The binder covers a largely hydrophobic patch on the DNA-binding domain of an excisionase-family protein from Turicibacter. The patch runs from a helix through a loop to neighbouring strands, with charged residues around its edge.

Target: MAKVEVAVKDKKLITLDEAAALLNTSVPTVRKLANVGLIPFLRLGTGIRIKMIDLDGFCEGLTYKKFDLDTLEIIDLLPTDISA

Starting antibody Fv: VH: EVQLVESGAEVKKPGASVKVSCKASGYTFDDYFIHWVRQAPGQRLEWMGWIGTDGISKKYSQKFQDRVTITRDTSASTAYMELSSLRSEDTAIYYCARSNGFFGYYSGGSGSPYEFYWGQGTLVTVSS VL: QSALTQPASVSGSPGQSITISCTGTSSDVRNLNYVSWFQQHPGKAPKLMLYDVSKRPSGVSSRFSGSKSGNTASLTISGLQAEDEADYYCSSATSSITAVFGGGTKLTVL

A model of the two together, with the target as the first chain:
């Protein structure tokens, strides 16, 4: 039947591609964040989906923090860090 | 319905290794990561490590990182914890637990509930 | 010494309210942003009672509540009942996305 277009910002569930676009990063990065439990996910069939509210929560959790993708560490940002 | 069934109790000598298994049922094993936590008799809980859903991402407690190896086998819906160079102080109940987020570092907030379910534990006794 | 400090024991009478504290003492857990609480009866596996400071999983009584102020999180049990007698552990994620547990608190119901 007719297909309704929904802007990504208005979706309840988003794909990994959409999450990567919203976070301004790559799909492999989002997959790693999900694989280590920093972004919750669910499945519709075999497809991985992220709830938009959980993506927002991830962003809030890293406010004033740095996540190192190689060491898997979260580091508090100091005032001097942002001068760089 | 959700079950984590750990392998049976073990008796080991100092210097040996032990490998405890944790077989999951009642949920999609691949979508949850697994923690291992131990408790010596009358003592506190000690977190040992976790393994992520990809079977590659993992972290260990600094106390155990030189002696512990955590793995998972998707085809068997089973996670494993191996502890080497056993000492009498390693006598403990070893629990597996599964979760959908990382110890409340679950920044999804009010959207997705945090889930954390424990196995019933495996007693490992290390005696000379 | 644990990075999360709890009192060794607390006690209360049936019907009273009690509070168990959990204080972050190291820089990697001091903020206590993602504290969970576990209940453990003797001989049993622990059970998740609270997560993210104050949120209750499905099936946990509203008598259990949580809060945080500064570097101290608190578990409060109102309307204390005999079955609440157990060990209680707080836990927190570290900045290295590892986890720590507090030393545990034995709750006695008199």
């Amino acid at each position: 039947m007719a297909k309704v277009e929904v802007a990504v910002k208005d979706k309840k569930l988003i794909t990994l591609d959409e999450a990567a676009a919203l976070l301004n990063t790559s799909v492999p990065t989002v997959r790693k964040l999900a694989n280590v439990g920093l972004i919750p996910f669910l499945r519709l069939g075999t497809g991985i989906r992220i709830k938009m509210i959980d993506l927002d929560g991830f962003c809030e959790g890293l406010t004033y923090k740095k996540f190192d993708l190689d060491t898997l560490e979260i580091i508090d940002l100091l005032p001097t860090d942002i001068s760089a | 319905e959700v079950q984590l069934v750990e392998s049976g109790a073990e008796v080991k000598k100092p210097g040996a290794s032990v490998k405890v298994s944790c077989k999951a049922s009642g949920y999609t094993f691949d979508d949850y990561f697994i923690h291992w936590v131990r408790q010596a008799p009358g003592q506190r809980l000690e977190w040992m490590g976790w393994i992520g859903t990809d079977g590659i991402s993992k972290k260990y407690s600094q106390k155990f990182q030189d002696r512990v190896t955590i793995t998972r086998d998707t085809s068997a819906s089973t996670a494993y914890m191996e502890l080497s160079s056993l000492r009498s102080e390693d006598t403990a109940i070893y629990y597996c637990a599964r979760s959908n987020g990382f110890f409340g570092y679950y920044s999804g907030g009010s959207g997705s509930p945090y889930e954390f379910y424990w196995g019933q534990g495996t007693l490992v006794t290390v005696s000379s | 010494q644990s990075a999360l400090t709890q009192p060794a024991s607390v006690s209360g009478s049936p019907g009273q309210s009690i509070t168990i504290s959990c204080t972050g003492t190291s820089s990697d857990v001091r903020n206590l942003n993602y504290v969970s609480w576990f209940q453990q009866h003797p001989g049993k596996a622990p059970k998740l009672m609270l997560y993210d400071v104050s949120k209750r999983p499905s099936g946990v009584s509203s008598r259990f509540s949580g809060s945080k102020s500064g570097n101290t999180a608190s578990l409060t049990i109102s309307g204390l009942q005999a079955e609440d007698e157990a060990d209680y552990y707080c836990s927190s994620a570290t900045s290295s996305i590892t986890a720590v547990f507090g030393g545990g608190t034995k709750l006695t119901v008199l």

H: and L: mark the binder's heavy and light chains, each numbered sequentially, and residues without a prefix belong to the target. Every structure here, and every gain, loss or tie, is a computed estimate rather than a measurement. Each round modifies the baseline, the best design so far.

## Round 1

H:Y105 rests against L38 and I74, and L:I97 against L72 and I74. What does H:Y105->L / L:I97->F do?

Result: Predicted affinity is about unchanged, and the baseline stays. The leucine keeps the tyrosine's partners, and the phenylalanine adds V36, L38 and E73. However, H:T53 loses its backbone hydrogen bond to N35, which may offset the added packing.

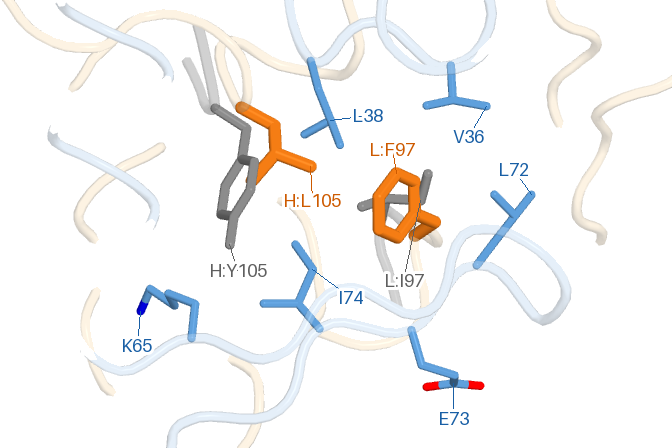
L:I97->F / H:Y105->L beside V36, L38, L72 and I74, with old side chains gray, new ones orange and target residues blue. In every panel, a dashed line is a polar contact in that particular model; the text goes by what most predictions agree on, which may be fewer bonds.

## Round 2

H:T53 hydrogen-bonds to N35, including backbone to backbone, while H:G108 grazes G57. How does H:T53->S / H:G108->H fare?

Result: The pair is predicted to be harmless but brings no gain, so it is dropped. Serine retains hydrogen bonding to N35 without the backbone pairing, and histidine reaches E60. These changes may cancel, or both may be minor.

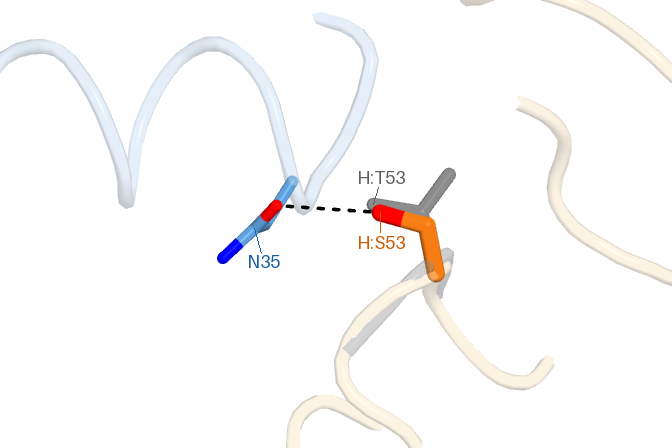
H:T53->S beside N35.

## Round 3

H:S112 hydrogen-bonds to K51 and D54. What follows from H:S112->N?

Result: The variant is predicted to bind worse and is set aside. It has no reliable pose from which to read contacts. Asparagine is also polar, but may be too long to reproduce serine's bonding geometry.

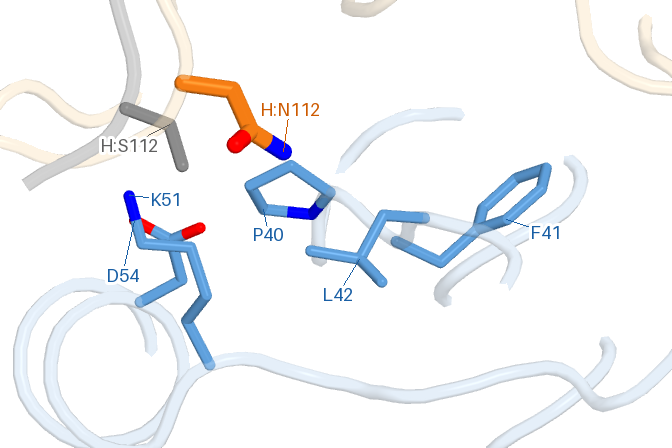
H:S112->N with P40, K51 and D54.

## Round 4

H:Y106 lies against P40, and L:I97 against L72 and I74. What is the effect of H:Y106->F / L:I97->M?

Result: Predicted affinity increases, and both substitutions enter the baseline. The phenylalanine sits on L38 and I74, while methionine reaches V36, L38, F67 and L72. Shedding a hydroxyl and adding a flexible nonpolar chain both plausibly suit this hydrophobic surface, though their contributions cannot be separated.

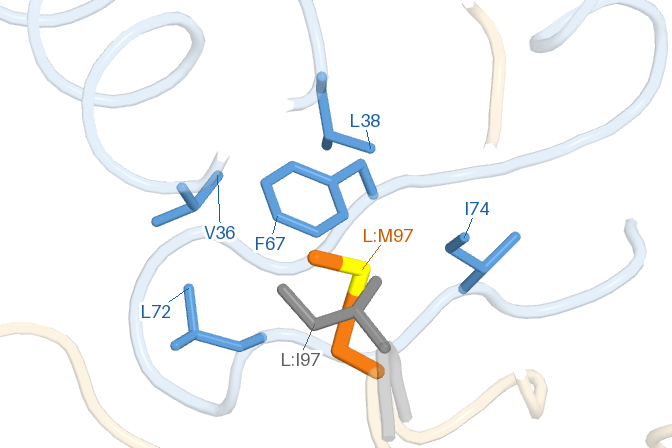
L:I97->M among V36, L38, F67, L72 and I74.

## Round 5

Three residues make only glancing contact: H:S57 with K32, V36 and L72, H:G101 with G37, and H:F102 with V36 and G37. How does H:S57->R / H:G101->R / H:F102->I compare?

Result: It is inferior by the score and is discarded. H:R57 presses on K32 and V36, H:R101 on G37, and H:I102 on V36. Repulsion between H:R57 and the positive K32 may outweigh the closer packing.

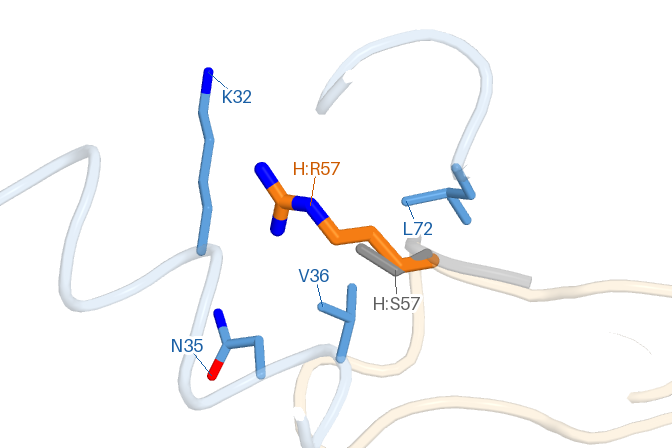
H:S57->R near K32, N35, V36 and L72.

## Round 6

H:F33 covers V36 and G37, H:Y105 touches I74, and H:G111 skims K51, I53 and D54. What comes of H:F33->T / H:Y105->T / H:G111->L?

Result: The score is roughly level, and the baseline stands. H:T33 only brushes N35 and V36, and H:T105 has no lasting contact. Compensation may come from H:L111 meeting I53, H:F106 meeting F58, and H:S107 bonding to the G57 backbone.

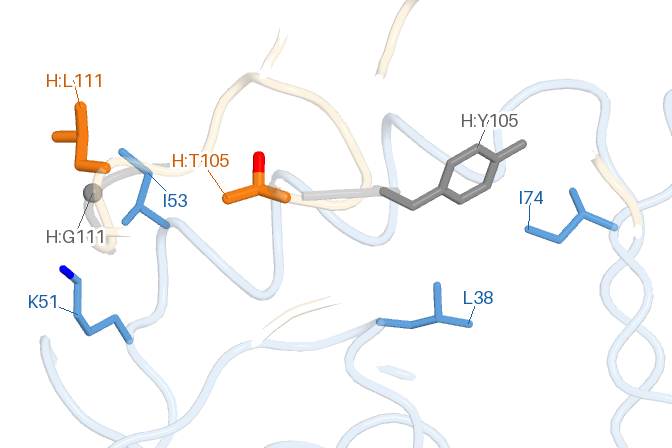
H:G111->L / H:Y105->T with L38, K51, I53 and I74.

## Round 7

H:S112 now touches P40 and hydrogen-bonds to D54, while L:S95 pairs its backbone with that of I74. What happens with H:S112->G / L:S95->Y?

Result: Predicted affinity decreases, so neither is kept. The model finds no dependable pose. Glycine removes the hydroxyl available to D54, and tyrosine adds bulk beside a backbone pairing, so either could be responsible.

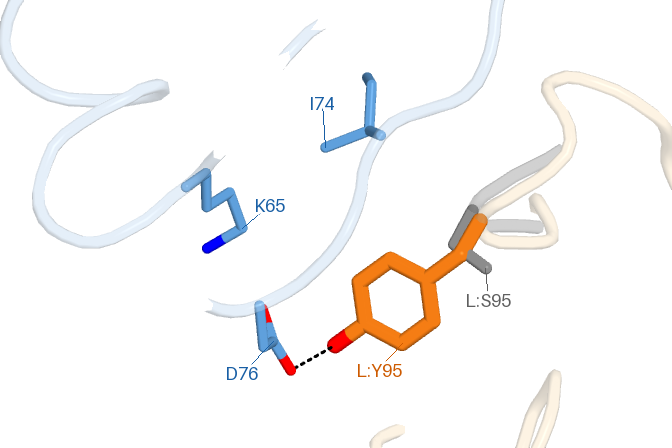
L:S95->Y near K65, I74 and D76.

## Round 8

H:K59 bonds to the backbone of T71 and L72 and lies along L72. H:F106 contacts L38 and I74, and L:S95 pairs with I74. How does H:K59->L / H:F106->W / L:S95->Y perform?

Result: This design is predicted to bind far worse and is dropped. Its placement is too uncertain to assign contacts. Leucine cannot supply lysine's side-chain hydrogen bonds, and the larger rings may crowd the interface.

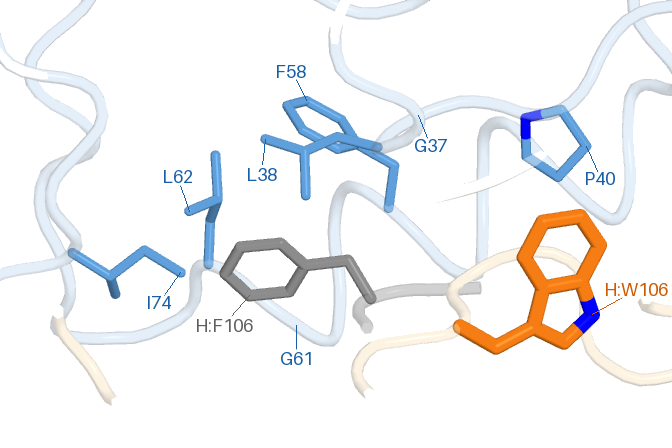
H:F106->W near L38, P40, F58 and I74, with the variant overlaid on the earlier design's pose.

## Round 9

H:D31 touches F41 and forms a salt bridge with R43. H:G111 grazes K51, I53 and D54, and L:S95 bonds to I74. What does H:D31->S / H:G111->K / L:S95->F bring?

Result: The combination is predicted to be harmful and is not adopted. H:S31 keeps F41 but loses R43. H:K111 meets I53, and L:F95 preserves the I74 pairing while touching D76. The missing salt bridge is a plausible cause, though it is not tested alone.

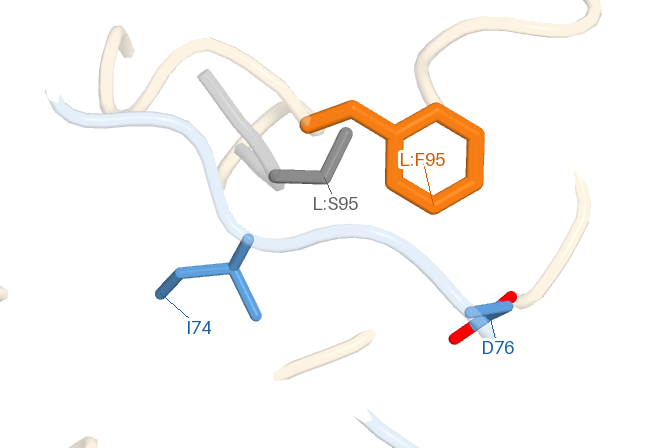
L:S95->F beside I74 and D76.

## Round 10

H:T53 bonds to N35, H:S107 has no stable partner, and H:G111 skims K51, I53 and D54. Where does H:T53->R / H:S107->R / H:G111->L land?

Result: The baseline stays, as the variant is predicted to bind worse. H:R53 bonds to N35 and the A34 backbone and reaches F41, but gives up the N35 backbone pairing and brings positive charge near R43. Those costs may dominate. H:R107 just brushes G57, and H:L111 again meets I53.

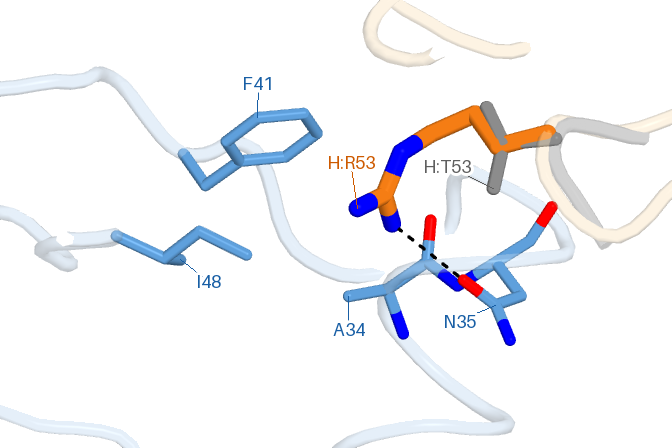
H:T53->R with A34, N35, F41 and I48.

## Round 11

H:S112 sits against P40 and bonds to D54. What does H:S112->L do?

Result: Predicted affinity falls, and serine stays. Leucine keeps the P40 contact but loses the D54 bond. Together with the asparagine and glycine variants, this suggests that the site needs both small size and a hydroxyl.

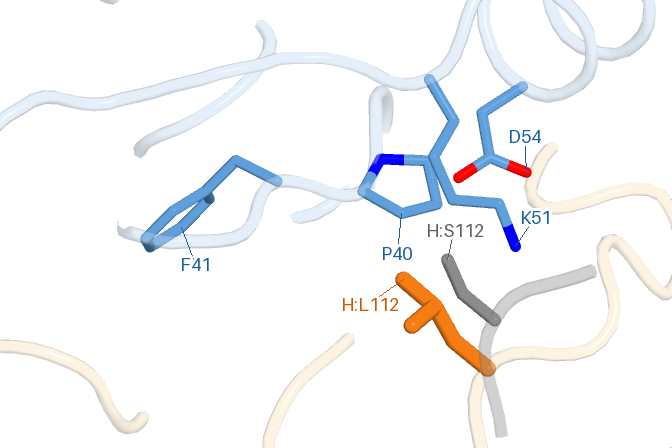
H:S112->L with P40, F41, K51 and D54.

## Round 12

The ring of H:F33 lies over V36 and G37. How does H:F33->I fare?

Result: The substitution is predicted to be helpful and joins the baseline. Isoleucine packs against V36 alone, so the contacts do not explain the gain. A compact hydrophobic group may fit better than a ring, while the smaller, polar threonine of round 6 hardly reaches V36.

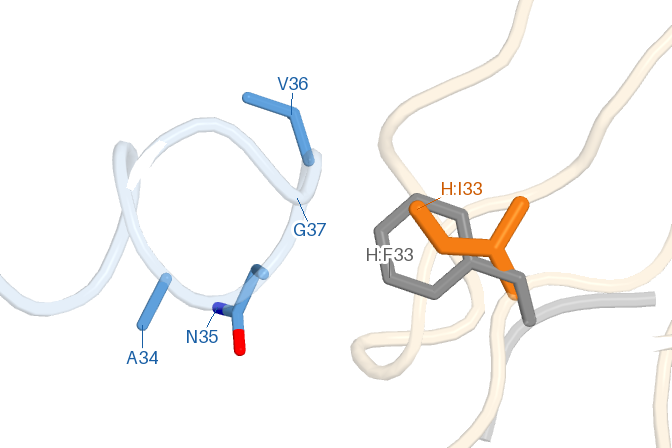
H:F33->I near A34, N35, V36 and G37.

## Round 13

H:D31 contacts F41 and salt-bridges R43, H:W50 covers V36 and L72, and H:S110 grazes I53. What follows from H:D31->Y / H:W50->Q / H:S110->R?

Result: Predicted affinity decreases sharply, and all three are discarded. H:Y31 touches F41 and R43 without a salt bridge, H:Q50 scarcely reaches V36, and H:R110 meets I53. The binder shifts, and L:M97 loses V36. Removing both a charge pair and a broad hydrophobic contact probably loosens the fit.

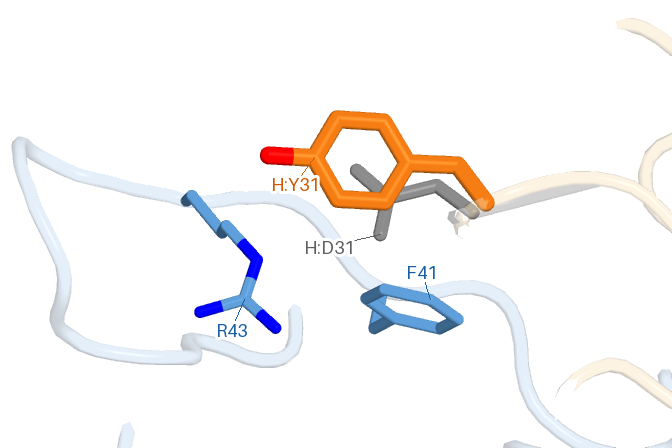
H:D31->Y beside F41 and R43.

## Round 14

H:T53 bonds to N35, and H:K59 to the T71 and L72 backbone. L:M97 nestles among V36, L38, L72 and I74. How does H:T53->Y / H:K59->S / L:M97->W compare?

Result: It is far inferior by the score and goes no further. H:Y53 lies on A34, N35 and F41 without hydrogen bonds, and H:S59 has no steady partner. L:W97 touches V36, L38, T71 and L72, bonding to the L72 backbone. Elsewhere, H:D31 loses packing with R43, H:W50 with L72, and L:S95 its I74 pairing, suggesting that the added bulk unsettles the wider interface.

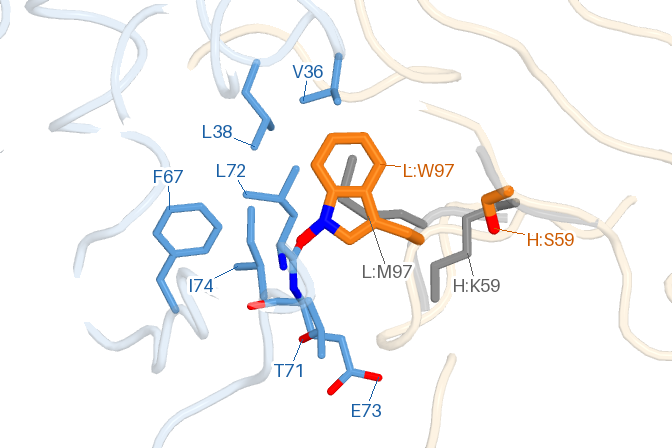
L:M97->W / H:K59->S with V36, L38, T71, L72 and I74.

## Round 15

H:G52 brushes N35, H:Y105 rests on L38 and I74, and L:R30 has no consistent target contact. What is the effect of H:G52->S / H:Y105->G / L:R30->F?

Result: The variant is predicted to bind better and becomes the baseline. H:S52 meets V36 and H:T53 gains packing on N35, while L:M97 loses I74. Neither H:G105 nor L:F30 holds a contact. A closer fit around N35 and V36 may help, but no substitution can be credited alone. As in rounds 1 and 6, the tyrosine appears dispensable.

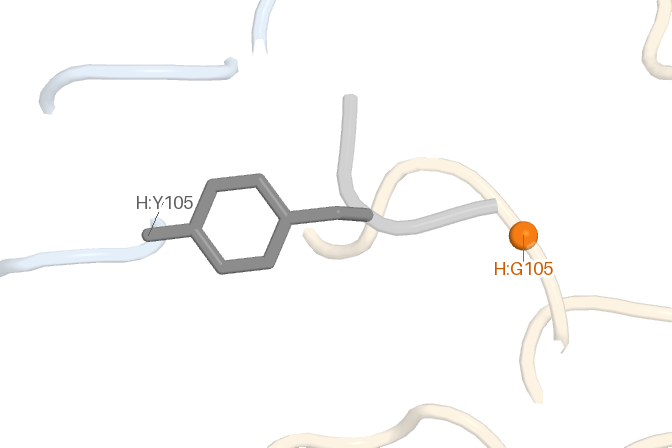
H:Y105->G, with the earlier binder overlaid on the variant's pose and no target residue close enough to draw.

## Round 16

L:Y34 makes faint contact with L38. What does L:Y34->S do?

Result: Predicted affinity holds about steady, and the baseline is retained. Serine makes no lasting contact, so the ring probably contributes little.

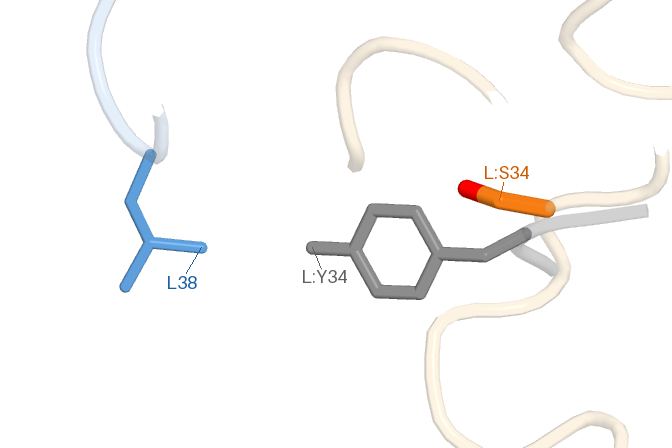
L:Y34->S near L38.

## The final design

The best design comes from round 15 and carries H:F33->I / H:G52->S / H:Y105->G / H:Y106->F / L:R30->F / L:I97->M. It is predicted to bind far better than the start, with a confidently modelled interface.

Final sequence: VH: EVQLVESGAEVKKPGASVKVSCKASGYTFDDYIIHWVRQAPGQRLEWMGWISTDGISKKYSQKFQDRVTITRDTSASTAYMELSSLRSEDTAIYYCARSNGFFGGFSGGSGSPYEFYWGQGTLVTVSS VL: QSALTQPASVSGSPGQSITISCTGTSSDVFNLNYVSWFQQHPGKAPKLMLYDVSKRPSGVSSRFSGSKSGNTASLTISGLQAEDEADYYCSSATSSMTAVFGGGTKLTVL

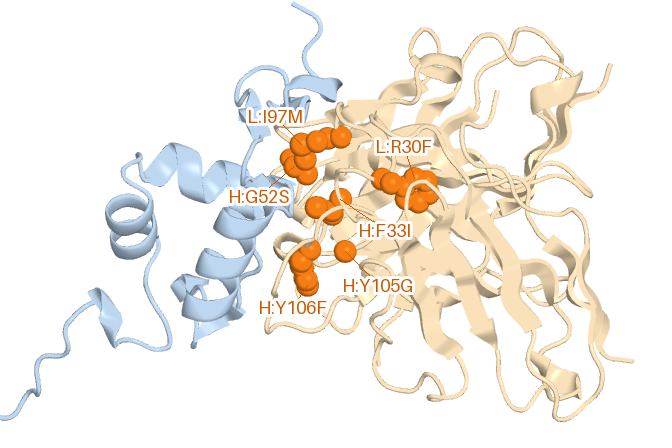
The final complex, with the target pale blue, the binder pale orange and side chains that differ from the start as orange spheres.

## What this target wants

The predictions favor well-fitted nonpolar side chains over V36, L38, F67 and L72, supplied by H:I33, H:W50 and the flexible L:M97. In the final model, H:F102 covers G37 and L38, H:F106 rests on P40, and L:L32 contacts K65 and I74.

Around that core, they favor specific polar partners: acidic H:D31 for R43, small H:T53 for N35, the long amine-tipped H:K59 for the T71 backbone, L:S95 for the I74 backbone, and H:S112 for D54. Single substitutions support the need for H:S112, while the others rest on combined changes.

The predictions disfavor positive charge near K32 or R43, loss of the salt bridge or the H:W50 ring, and large aromatics at H:53 or L:95. Extra contacts tend not to pay when they displace hydrogen bonds.